Reading a Nanobody Interface on Lumazine Synthase, One Step at a Time

The target is 6,7-dimethyl-8-ribityllumazine synthase from a candidate-phylum bacterium, and residues in both proteins are numbered sequentially along the chains shown here.

Target sequence: MQIDKSKLSARGGSVFGGETFVALDYKVGLVASYFNEEITSALINSAKDALEKYQVAEKNIKLVKVAGCVEIPLMLQHLAKSKEYDCLVALGAVVRGETSHFDYVAKIVTEGILKVMLEHHLPIGFGVLTTDNLEQAKERVNTGSVATSAALHSAHLIKQN

Starting nanobody sequence: QVQLQESGGGLVQAGGSLRLSCAASGNTSKLKSMGWYRQAPGKEREFVAAINRDGTTKYADSVKGRFTISRDNAKNTVYLQMNSLKPEDTAVYYCASADGDYWGQGTQVTVSS

Folding the sequences together gives this model.
């Protein structure tokens, strides 16, 4: 039926946002924290699932690991200034613990990522978990895939507009 | 301003081969990665294969090892060589730009058992 064809031919059934596209040429930078390595490794794997779904070529994926979430914004800015990437993804976990530094770390990473993204006009997927405990973080590692899909889609929209 | 025209579809017996072509015309300098998608009756469209200007390729798992995508930049044409065809490969095959902006009208491939 023509209605089914127009639905298929117009924009396609995208998993994210109603558009279908292949990101074979996209260069993607992942900046991940070593801190909370079990959770961060799961976030990375989740992000890679999204990269595969959008057909990002393996040679176009750069992974940089930094000591902790506080170090993420500077590395993101370093990668953004190269102008080699279509999008970046920040991956990490800030979990409320024994210290009172949680609020400072969460603020630094959140505001830093926003600043880099807007200053460089570069999509950055926010895959940094801010949770009250480790169990919440473990339950939310799919955020890596969601953040990566959002970053890829934003890069696609920027290329189209 | 880019037009994509598929050809090479048809009826073939299981185990057979077909070669699909996608000829691009118009402002083809805007085309970077090109791909093939397919849609069987009652199913959602699915990714089949893609190729970029440097020859990097990607394939859906269901066609890996059986299908080969290639391109001829001089002819502005992308090909899909389909070998060892199965009835489940029956679908309308669409050529498309990777960004989703340009689509052909589709060519029917029917694989009989």
């Amino acid at each position: 039926m023509q209605i089914d064809k127009s639905k298929l031919s117009a924009r396609g059934g995208s998993v994210f946002g109603g558009e279908t596209f292949v990101a074979l040429d996209y260069k993607v930078g992942l900046v991940a924290s070593y801190f909370n390595e079990e959770i961060t490794s799961a976030l990375i794997n989740s992000a890679k699932d999204a990269l595969e779904k959008y057909q990002v070529a393996e040679k176009n994926i750069k992974l940089v690991k930094v000591a902790g979430c506080v170090e993420i914004p500077l590395m993101l800015q370093h990668l953004a200034k190269s102008k080699e990437y279509d999008c970046l993804v920040a991956l990490g976990a800030v979990v409320r613990g024994e210290t009172s530094h949680f609020d400072y770390v969460a603020k630094i990473v959140t505001e830093g990522i926003l600043k880099v993204m807007l200053e460089h006009h570069l999509p950055i997927g926010f895959g940094v978990l801010t949770t009250d405990n480790l169990e919440q973080a473990k339950e939310r590692v799919n955020t890596g895939s969601v953040a990566t899909s959002a970053a890829l889609h934003s890069a696609h929209l920027i290329k189209q507009n | 301003q880019v037009q994509l025209q598929e050809s090479g579809g048809g009826l073939v017996q299981a185990g057979g081969s077909l070669r699909l072509s996608c000829a691009a015309s118009g402002n083809t300098s805007k085309l970077k990665s090109m791909g093939w998608y397919r849609q069987a009756p009652g199913k959602e469209r699915e990714f089949v294969a893609a190729i970029n200007r440097d020859g990097t390729t990607k394939y859906a798992d269901s066609v890996k090892g059986r299908f080969t995508i290639s391109r001829d930049n001089a002819k502005n044409t992308v090909y899909l060589q389909m070998n060892s065809l199965k009835p489940e490969d029956t679908a309308v095959y669409y050529c498309a730009s990777a960004d989703g902006d340009y689509w052909g009208q589709g060519t029917q491939v029917t694989v009989s058992s």

Every structure and every binding outcome below is a computational prediction; none was measured in an experiment.

Take serine in place of Ala50, isoleucine in place of Ala98 and isoleucine in place of Asp99. Do these substitutions make the binder–target association less stable? Yes, the association is predicted to become less stable, and the starting design remains the best design so far. In that design, Ala50, in the second binding loop (CDR2), lightly touches the target's Val22 and Leu24. Ala98, in the third loop (CDR3), packs against the target's Val22 and shares a backbone-to-backbone hydrogen bond with it. Its neighbor Asp99 brushes the target's Thr20, Phe21, His156 and Gln160. With the substitutions, the model no longer settles on one way of docking, so no new contacts can be read. Isoleucine is bulkier than either residue it replaces and lacks aspartate's charge, but nothing here shows which change matters.

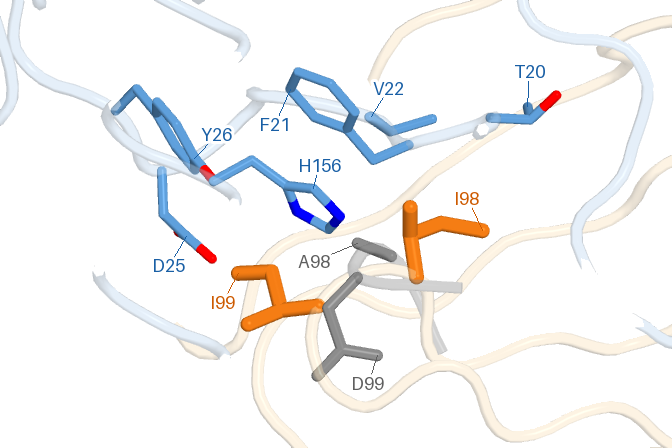
Close-up of isoleucine in place of Ala98 and of Asp99, laid onto the earlier design's pose, with the old side chains gray, the new ones orange and the target's Thr20, Phe21, Val22, Asp25, Tyr26 and His156 blue. In every panel, a dashed line is a polar contact in that particular model; a bond that most other predictions lack is treated as absent in the text.

Can a variant with glycine in place of Ala50, glutamate in place of Asp99 and tyrosine in place of Gly100 out-bind the best design so far? No, it is predicted to fall short. Gly100, in CDR3, has only a light contact with the target's Thr20, while Ala50 and Asp99 start from the contacts already described. Again the predicted docking is unsettled. Glutamate keeps aspartate's negative charge on a longer side chain, so preserving charge at position 99 is not enough to rescue this combination. Which of the three substitutions does the harm is unknown.

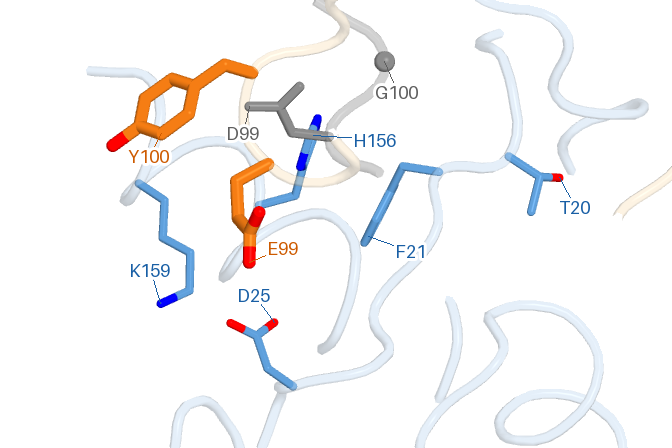
Close-up of glutamate in place of Asp99 and tyrosine in place of Gly100, with the target's Thr20, Phe21, Asp25, His156 and Lys159.

Is the interaction with the target likely to be reinforced by serine in place of Ala50, asparagine in place of Gly100 and glutamate in place of Asp101? No, it is predicted to be undermined, and the starting design still leads. Asp101, near the end of CDR3, just reaches the target's Gln160; the other two positions lightly touch the target's Val22, Leu24 and Thr20. None of these contacts can be traced in the variant, whose placement is uncertain. One possible contributor is serine's polar hydroxyl, which suits the oily side chains of the target's Val22 and Leu24 less well than a hydrophobic group would.

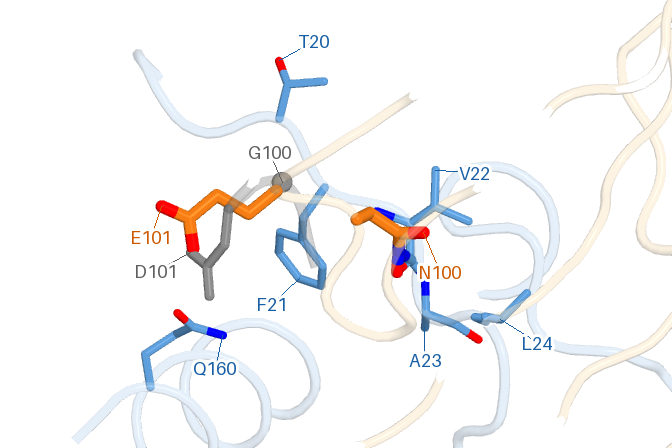
Close-up of asparagine in place of Gly100 and glutamate in place of Asp101, with the target's Thr20, Phe21, Val22, Ala23, Leu24 and Gln160.

The next step puts proline in place of Asn52, isoleucine in place of Thr56, glycine in place of Lys58 and tyrosine in place of Asp99. Is this variant likely to gain or lose affinity for the target? It is predicted to lose affinity. Three of the positions lie in CDR2 and do visible work: Asn52 packs on the target's Leu24 and hydrogen-bonds to its Asp25, Thr56 hydrogen-bonds to its Lys59, and Lys58 packs on its Leu24 and Gln55 while forming a salt bridge with its Glu52. The variant has no dependable docked arrangement. Glycine has no side chain to carry lysine's positive charge, so losing the partner of the target's Glu52 is a plausible part of the cost.

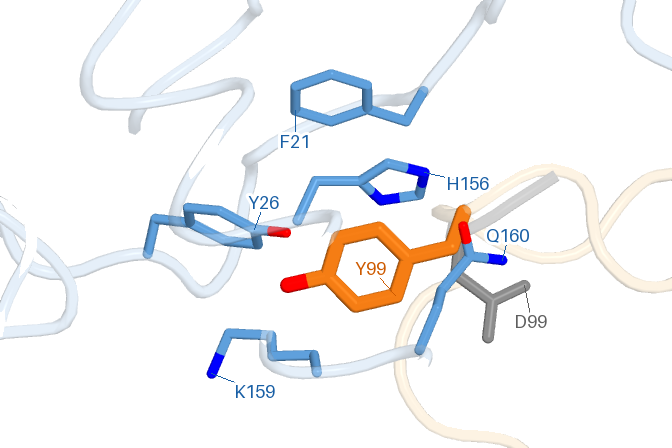
Close-up of tyrosine in place of Asp99, laid onto the earlier design's pose, with the target's Phe21, Tyr26, His156, Lys159 and Gln160.

Is the effect on affinity of isoleucine in place of Thr56, asparagine in place of Ala98 and tyrosine in place of Asp99 positive, negative or null? Negative, by prediction, and the best design so far is unchanged. Here Asn52 and Lys58 are left alone, yet the docking is still not resolved. Isoleucine's side chain cannot form the hydrogen bond that Thr56 makes with the target's Lys59, which may contribute. Asparagine also changes the small residue beside the target's Val22, so the loss remains shared among the three.

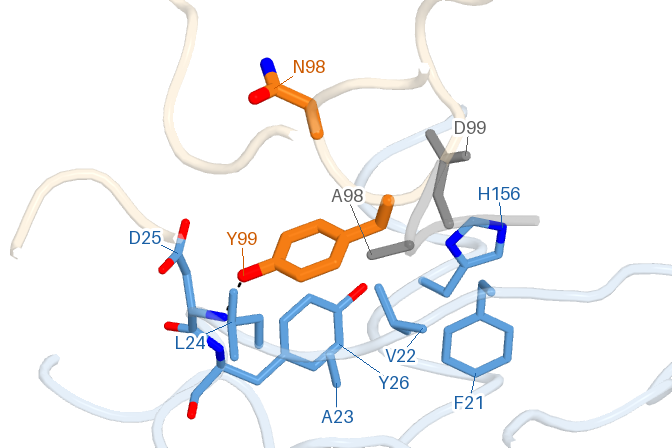
Close-up of tyrosine in place of Asp99 and asparagine in place of Ala98, with the target's Phe21, Val22, Ala23, Leu24, Asp25, Tyr26 and His156.

Should tyrosine in place of Ser33, tyrosine in place of Thr56 and phenylalanine in place of Ala98 be avoided together? Yes, binding is predicted to drop. Ser33, in the first binding loop (CDR1), packs on the target's Leu24 and hydrogen-bonds to its Asp25. Thr56 and Ala98 hold the target's Lys59 and Val22, respectively. All three substitutions bring in large aromatic rings, and the model finds no reliable placement for the result. Crowding is a reasonable suspicion, though which ring would cause it cannot be told.

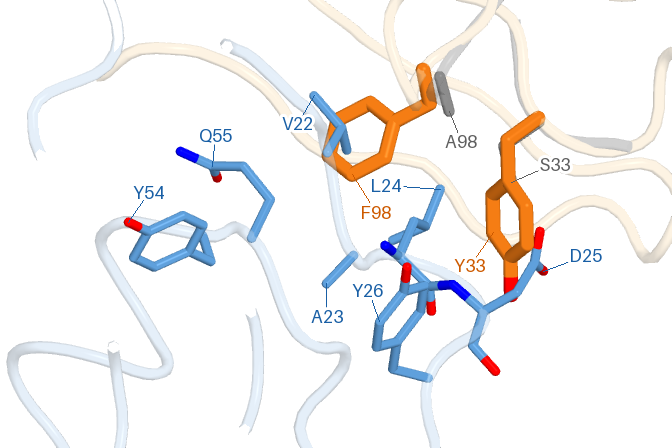
Close-up of phenylalanine in place of Ala98 and tyrosine in place of Ser33, laid onto the earlier design's pose, with the target's Val22, Ala23, Leu24, Asp25, Tyr26, Tyr54 and Gln55.

Do tryptophan in place of Asn52, asparagine in place of Asp99 and leucine in place of Gly100 make the association less stable? Yes, it is predicted to be less stable, and the starting design keeps its place. Asn52 is a modest polar residue contacting the target's Leu24 and Asp25; tryptophan is far larger. Asparagine resembles aspartate in size but has no charge, and leucine gives Gly100 a hydrophobic side chain. The interface cannot be placed with confidence. Tryptophan's bulk may be a factor, but the step does not separate it from the two CDR3 changes.

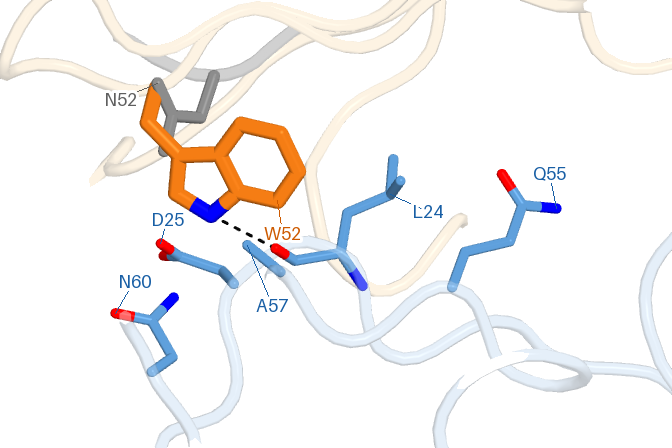
Close-up of tryptophan in place of Asn52, with the target's Leu24, Asp25, Gln55, Ala57 and Asn60.

Can a variant with tyrosine in place of Lys58, glutamate in place of Ala98 and glutamine in place of Asp99 out-bind the best design so far? No, the prediction is that it falls short. Tyrosine could still offer a surface for packing, but it has no positive charge with which to keep Lys58's salt bridge to the target's Glu52. That is a likely contributor, not a proven cause, because both CDR3 residues change too and the docked arrangement is again unclear.

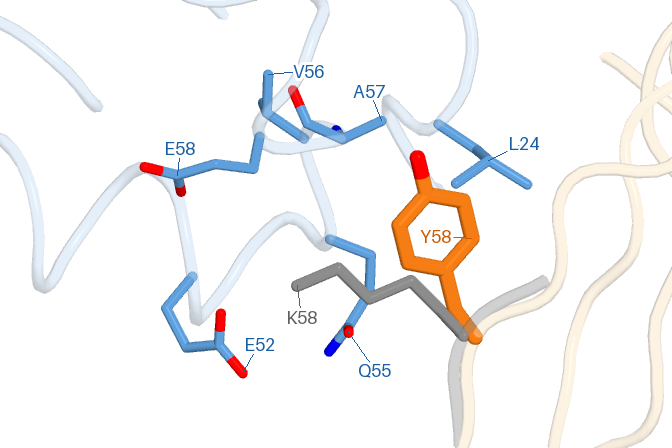
Close-up of tyrosine in place of Lys58, laid onto the earlier design's pose, with the target's Leu24, Glu52, Gln55, Val56, Ala57 and Glu58.

Is the interaction likely to be reinforced by tyrosine in place of Lys58, serine in place of Asp99 and glutamine in place of Gly100? No, it is predicted to be undermined, so the starting design still stands. Tyrosine returns at position 58 with Ala98 now untouched, and the docking remains unsettled. The missing positive charge opposite the target's Glu52 fits this result as well. Even so, Asp99 is altered both times, so the comparison does not isolate Lys58.

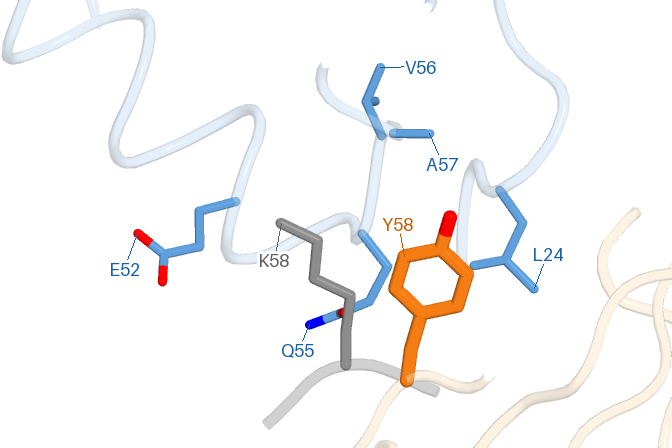
Close-up of tyrosine in place of Lys58, with the target's Leu24, Glu52, Gln55, Val56 and Ala57.

Consider valine in place of Ser33, leucine in place of Gly100 and asparagine in place of Asp101. Is this variant likely to gain or lose affinity? It is predicted to gain affinity by a large margin, and it becomes the best design so far. Val33 gives up Ser33's hydrogen bond to the target's Asp25 but packs on both Leu24 and Asp25. Leu100 now packs on the target's Thr20 and Phe21, where Gly100 had only a slight contact, and Asn101 hydrogen-bonds to its Gln160. The whole pose shifts: the binder's Lys32 gains a salt bridge with the target's Asp25, Thr56 packs on its Leu24, and Asn52 loses its hydrogen bond to Asp25. Added hydrophobic contact is a likely reason for the gain, though the three substitutions share the credit.

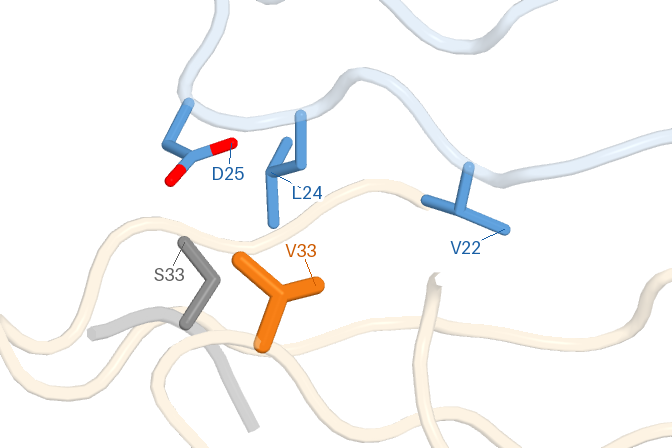
Close-up of valine in place of Ser33, with the target's Val22, Leu24 and Asp25.

From this new design, is the effect of glycine in place of Lys32, leucine in place of Ala50, serine in place of Asn52 and glutamine in place of Ala98 positive, negative or null? Positive, by prediction, and this variant is carried forward. Gly32 loses the salt bridge to the target's Asp25, and Ser52 makes only light contact with Leu24 and Asp25. Against that, Leu50 packs on the target's Val22, Leu24 and Gln55. Gln98 keeps the backbone-to-backbone bond with Val22, while its side chain adds hydrogen bonds to Val22's backbone and to Asp25. The pose shifts again: Lys58 gains a hydrogen bond to the target's Gln55, the binder's Asp61 no longer sits near the like-charged Glu52, Phe47 stops packing on Val22, and Asn101 loses Gln160. The new contacts at 50 and 98 plausibly outweigh the losses, but their shares are unknown.

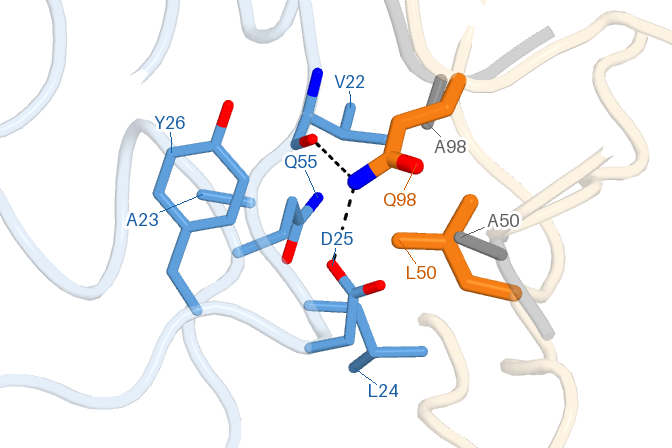
Close-up of glutamine in place of Ala98 and leucine in place of Ala50, with the target's Val22, Ala23, Leu24, Asp25, Tyr26 and Gln55.

Should leucine in place of Ile51, glycine in place of Ser52 and glutamine in place of Thr56 be avoided together? Yes, binding is predicted to drop sharply. Position 51 has the same faint contact with the target's Leu24 before and after. Gly52 no longer reaches Asp25. Gln56 packs on the target's Leu24 and Lys59 but lacks Thr56's hydrogen bond to Lys59. The pose moves, and Leu50 stops packing on Val22. These losses agree with the direction of the result, but do not fully explain its size.

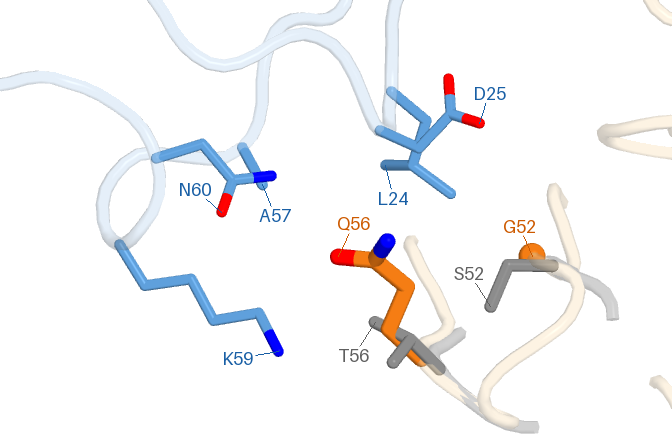
Close-up of glutamine in place of Thr56 and glycine in place of Ser52, with the old binder laid onto the new pose and the target's Leu24, Asp25, Ala57, Lys59 and Asn60.

Do valine in place of Leu50, isoleucine in place of Thr56 and alanine in place of Lys58 make the association less stable? Yes, it is predicted to become much less stable, and the best design so far is kept. Val50, shorter than leucine, packs only on the target's Leu24, losing Val22 and Gln55. Ile56 packs on Leu24 and Lys59 without the hydrogen bond to Lys59. Ala58 loses the salt bridge to Glu52, the hydrogen bond to Gln55 and nearly all packing. Removing lysine's charge and reach is a likely part of the large loss, though all three positions weaken together.

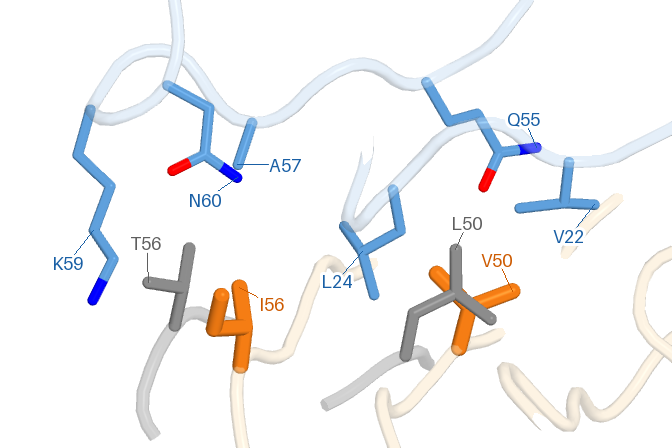
Close-up of isoleucine in place of Thr56 and valine in place of Leu50, with the target's Val22, Leu24, Gln55, Ala57, Lys59 and Asn60.

Can a variant with asparagine in place of Val33, valine in place of Thr56, proline in place of Gln98 and methionine in place of Leu100 out-bind the best design so far? No, it is predicted to fall short. Asn33's side chain bonds to the backbone of the target's Val22 and still packs on Leu24. Val56 packs on Leu24, Asp25 and Lys59 but loses the hydrogen bond to Lys59. Pro98 packs on Gly12 and Val22 yet keeps none of Gln98's hydrogen bonds, and Met100 has no lasting contact. In the shifted pose, Tyr37 reaches Gly12 and Ser52 packs on Leu24 and Asp25, while Leu50 loses Val22 and Lys58 its bond to Gln55. Proline's lack of glutamine's polar side chain may explain some of the loss.

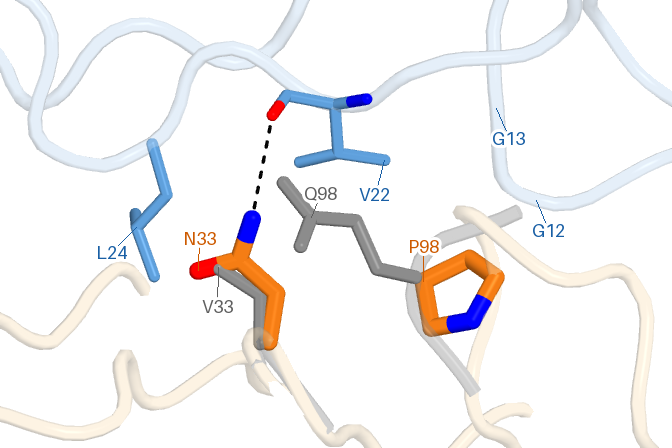
Close-up of proline in place of Gln98 and asparagine in place of Val33, with the old binder laid onto the new pose and the target's Gly12, Gly13, Val22 and Leu24.

Is the interaction likely to be reinforced by valine in place of Ile51, phenylalanine in place of Leu100 and serine in place of Asn101? Yes, it is predicted to be reinforced, and this variant becomes the best design so far. Phe100 packs on the same target residues as Leu100, Thr20 and Phe21. Val51 keeps a faint touch on Leu24, and position 101 has no lasting contact before or after. The contacts therefore do not explain the gain; phenylalanine's larger aromatic surface is one possible source.

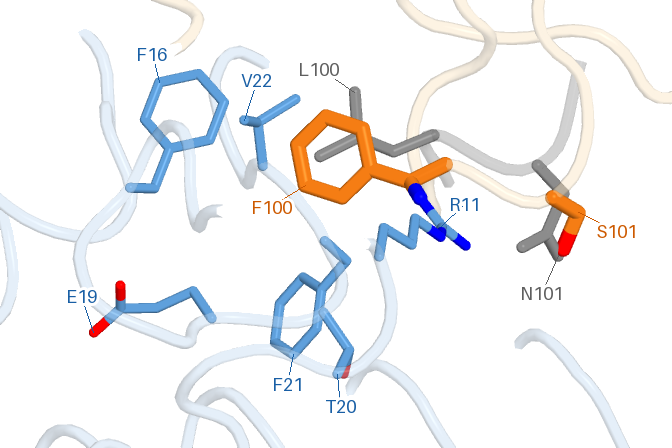
Close-up of phenylalanine in place of Leu100 and serine in place of Asn101, with the target's Arg11, Phe16, Glu19, Thr20, Phe21 and Val22.

That variant is the overall best, predicted to bind far better than the starting nanobody.

Final nanobody sequence: QVQLQESGGGLVQAGGSLRLSCAASGNTSKLGVMGWYRQAPGKEREFVALVSRDGTTKYADSVKGRFTISRDNAKNTVYLQMNSLKPEDTAVYYCASQDFSYWGQGTQVTVSS

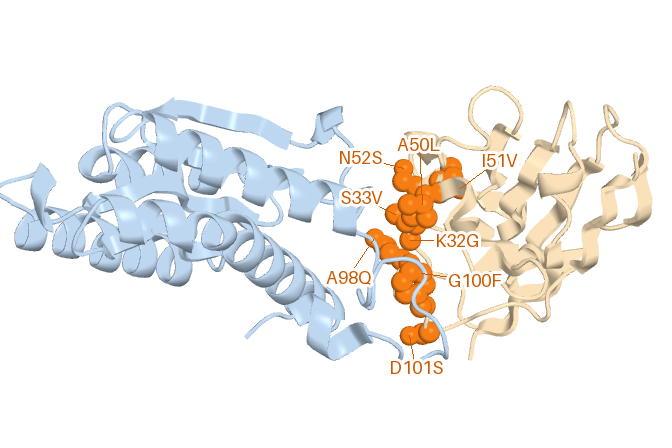
The whole final complex, with the target pale blue, the binder pale orange and the side chains that differ from the start shown as orange spheres.

What does this target want from a binder? The predictions favor hydrophobic side chains against its Thr20–Leu24 stretch: valine at 33, leucine at 50, and leucine or phenylalanine at 100. Leucine at 100 also appears in a losing combination, so it is no guarantee. Beside these, the predictions favor polar groups that meet specific partners: glutamine at 98 for Val22's backbone and Asp25, threonine at 56 for Lys59, and lysine at 58 for Glu52 and Gln55. The framework's Phe47 adds packing on Gln55.

Be wary of replacing Lys58 or Thr56, since every combination that does so is predicted to be worse. The same holds for Asp99, although its contacts are slight and do not say why. Serine, glycine and valine at 50 appear only in losing combinations, as do isoleucine, asparagine, phenylalanine, glutamate and proline at 98. Because substitutions were always made together, these are leanings, not verdicts on single residues.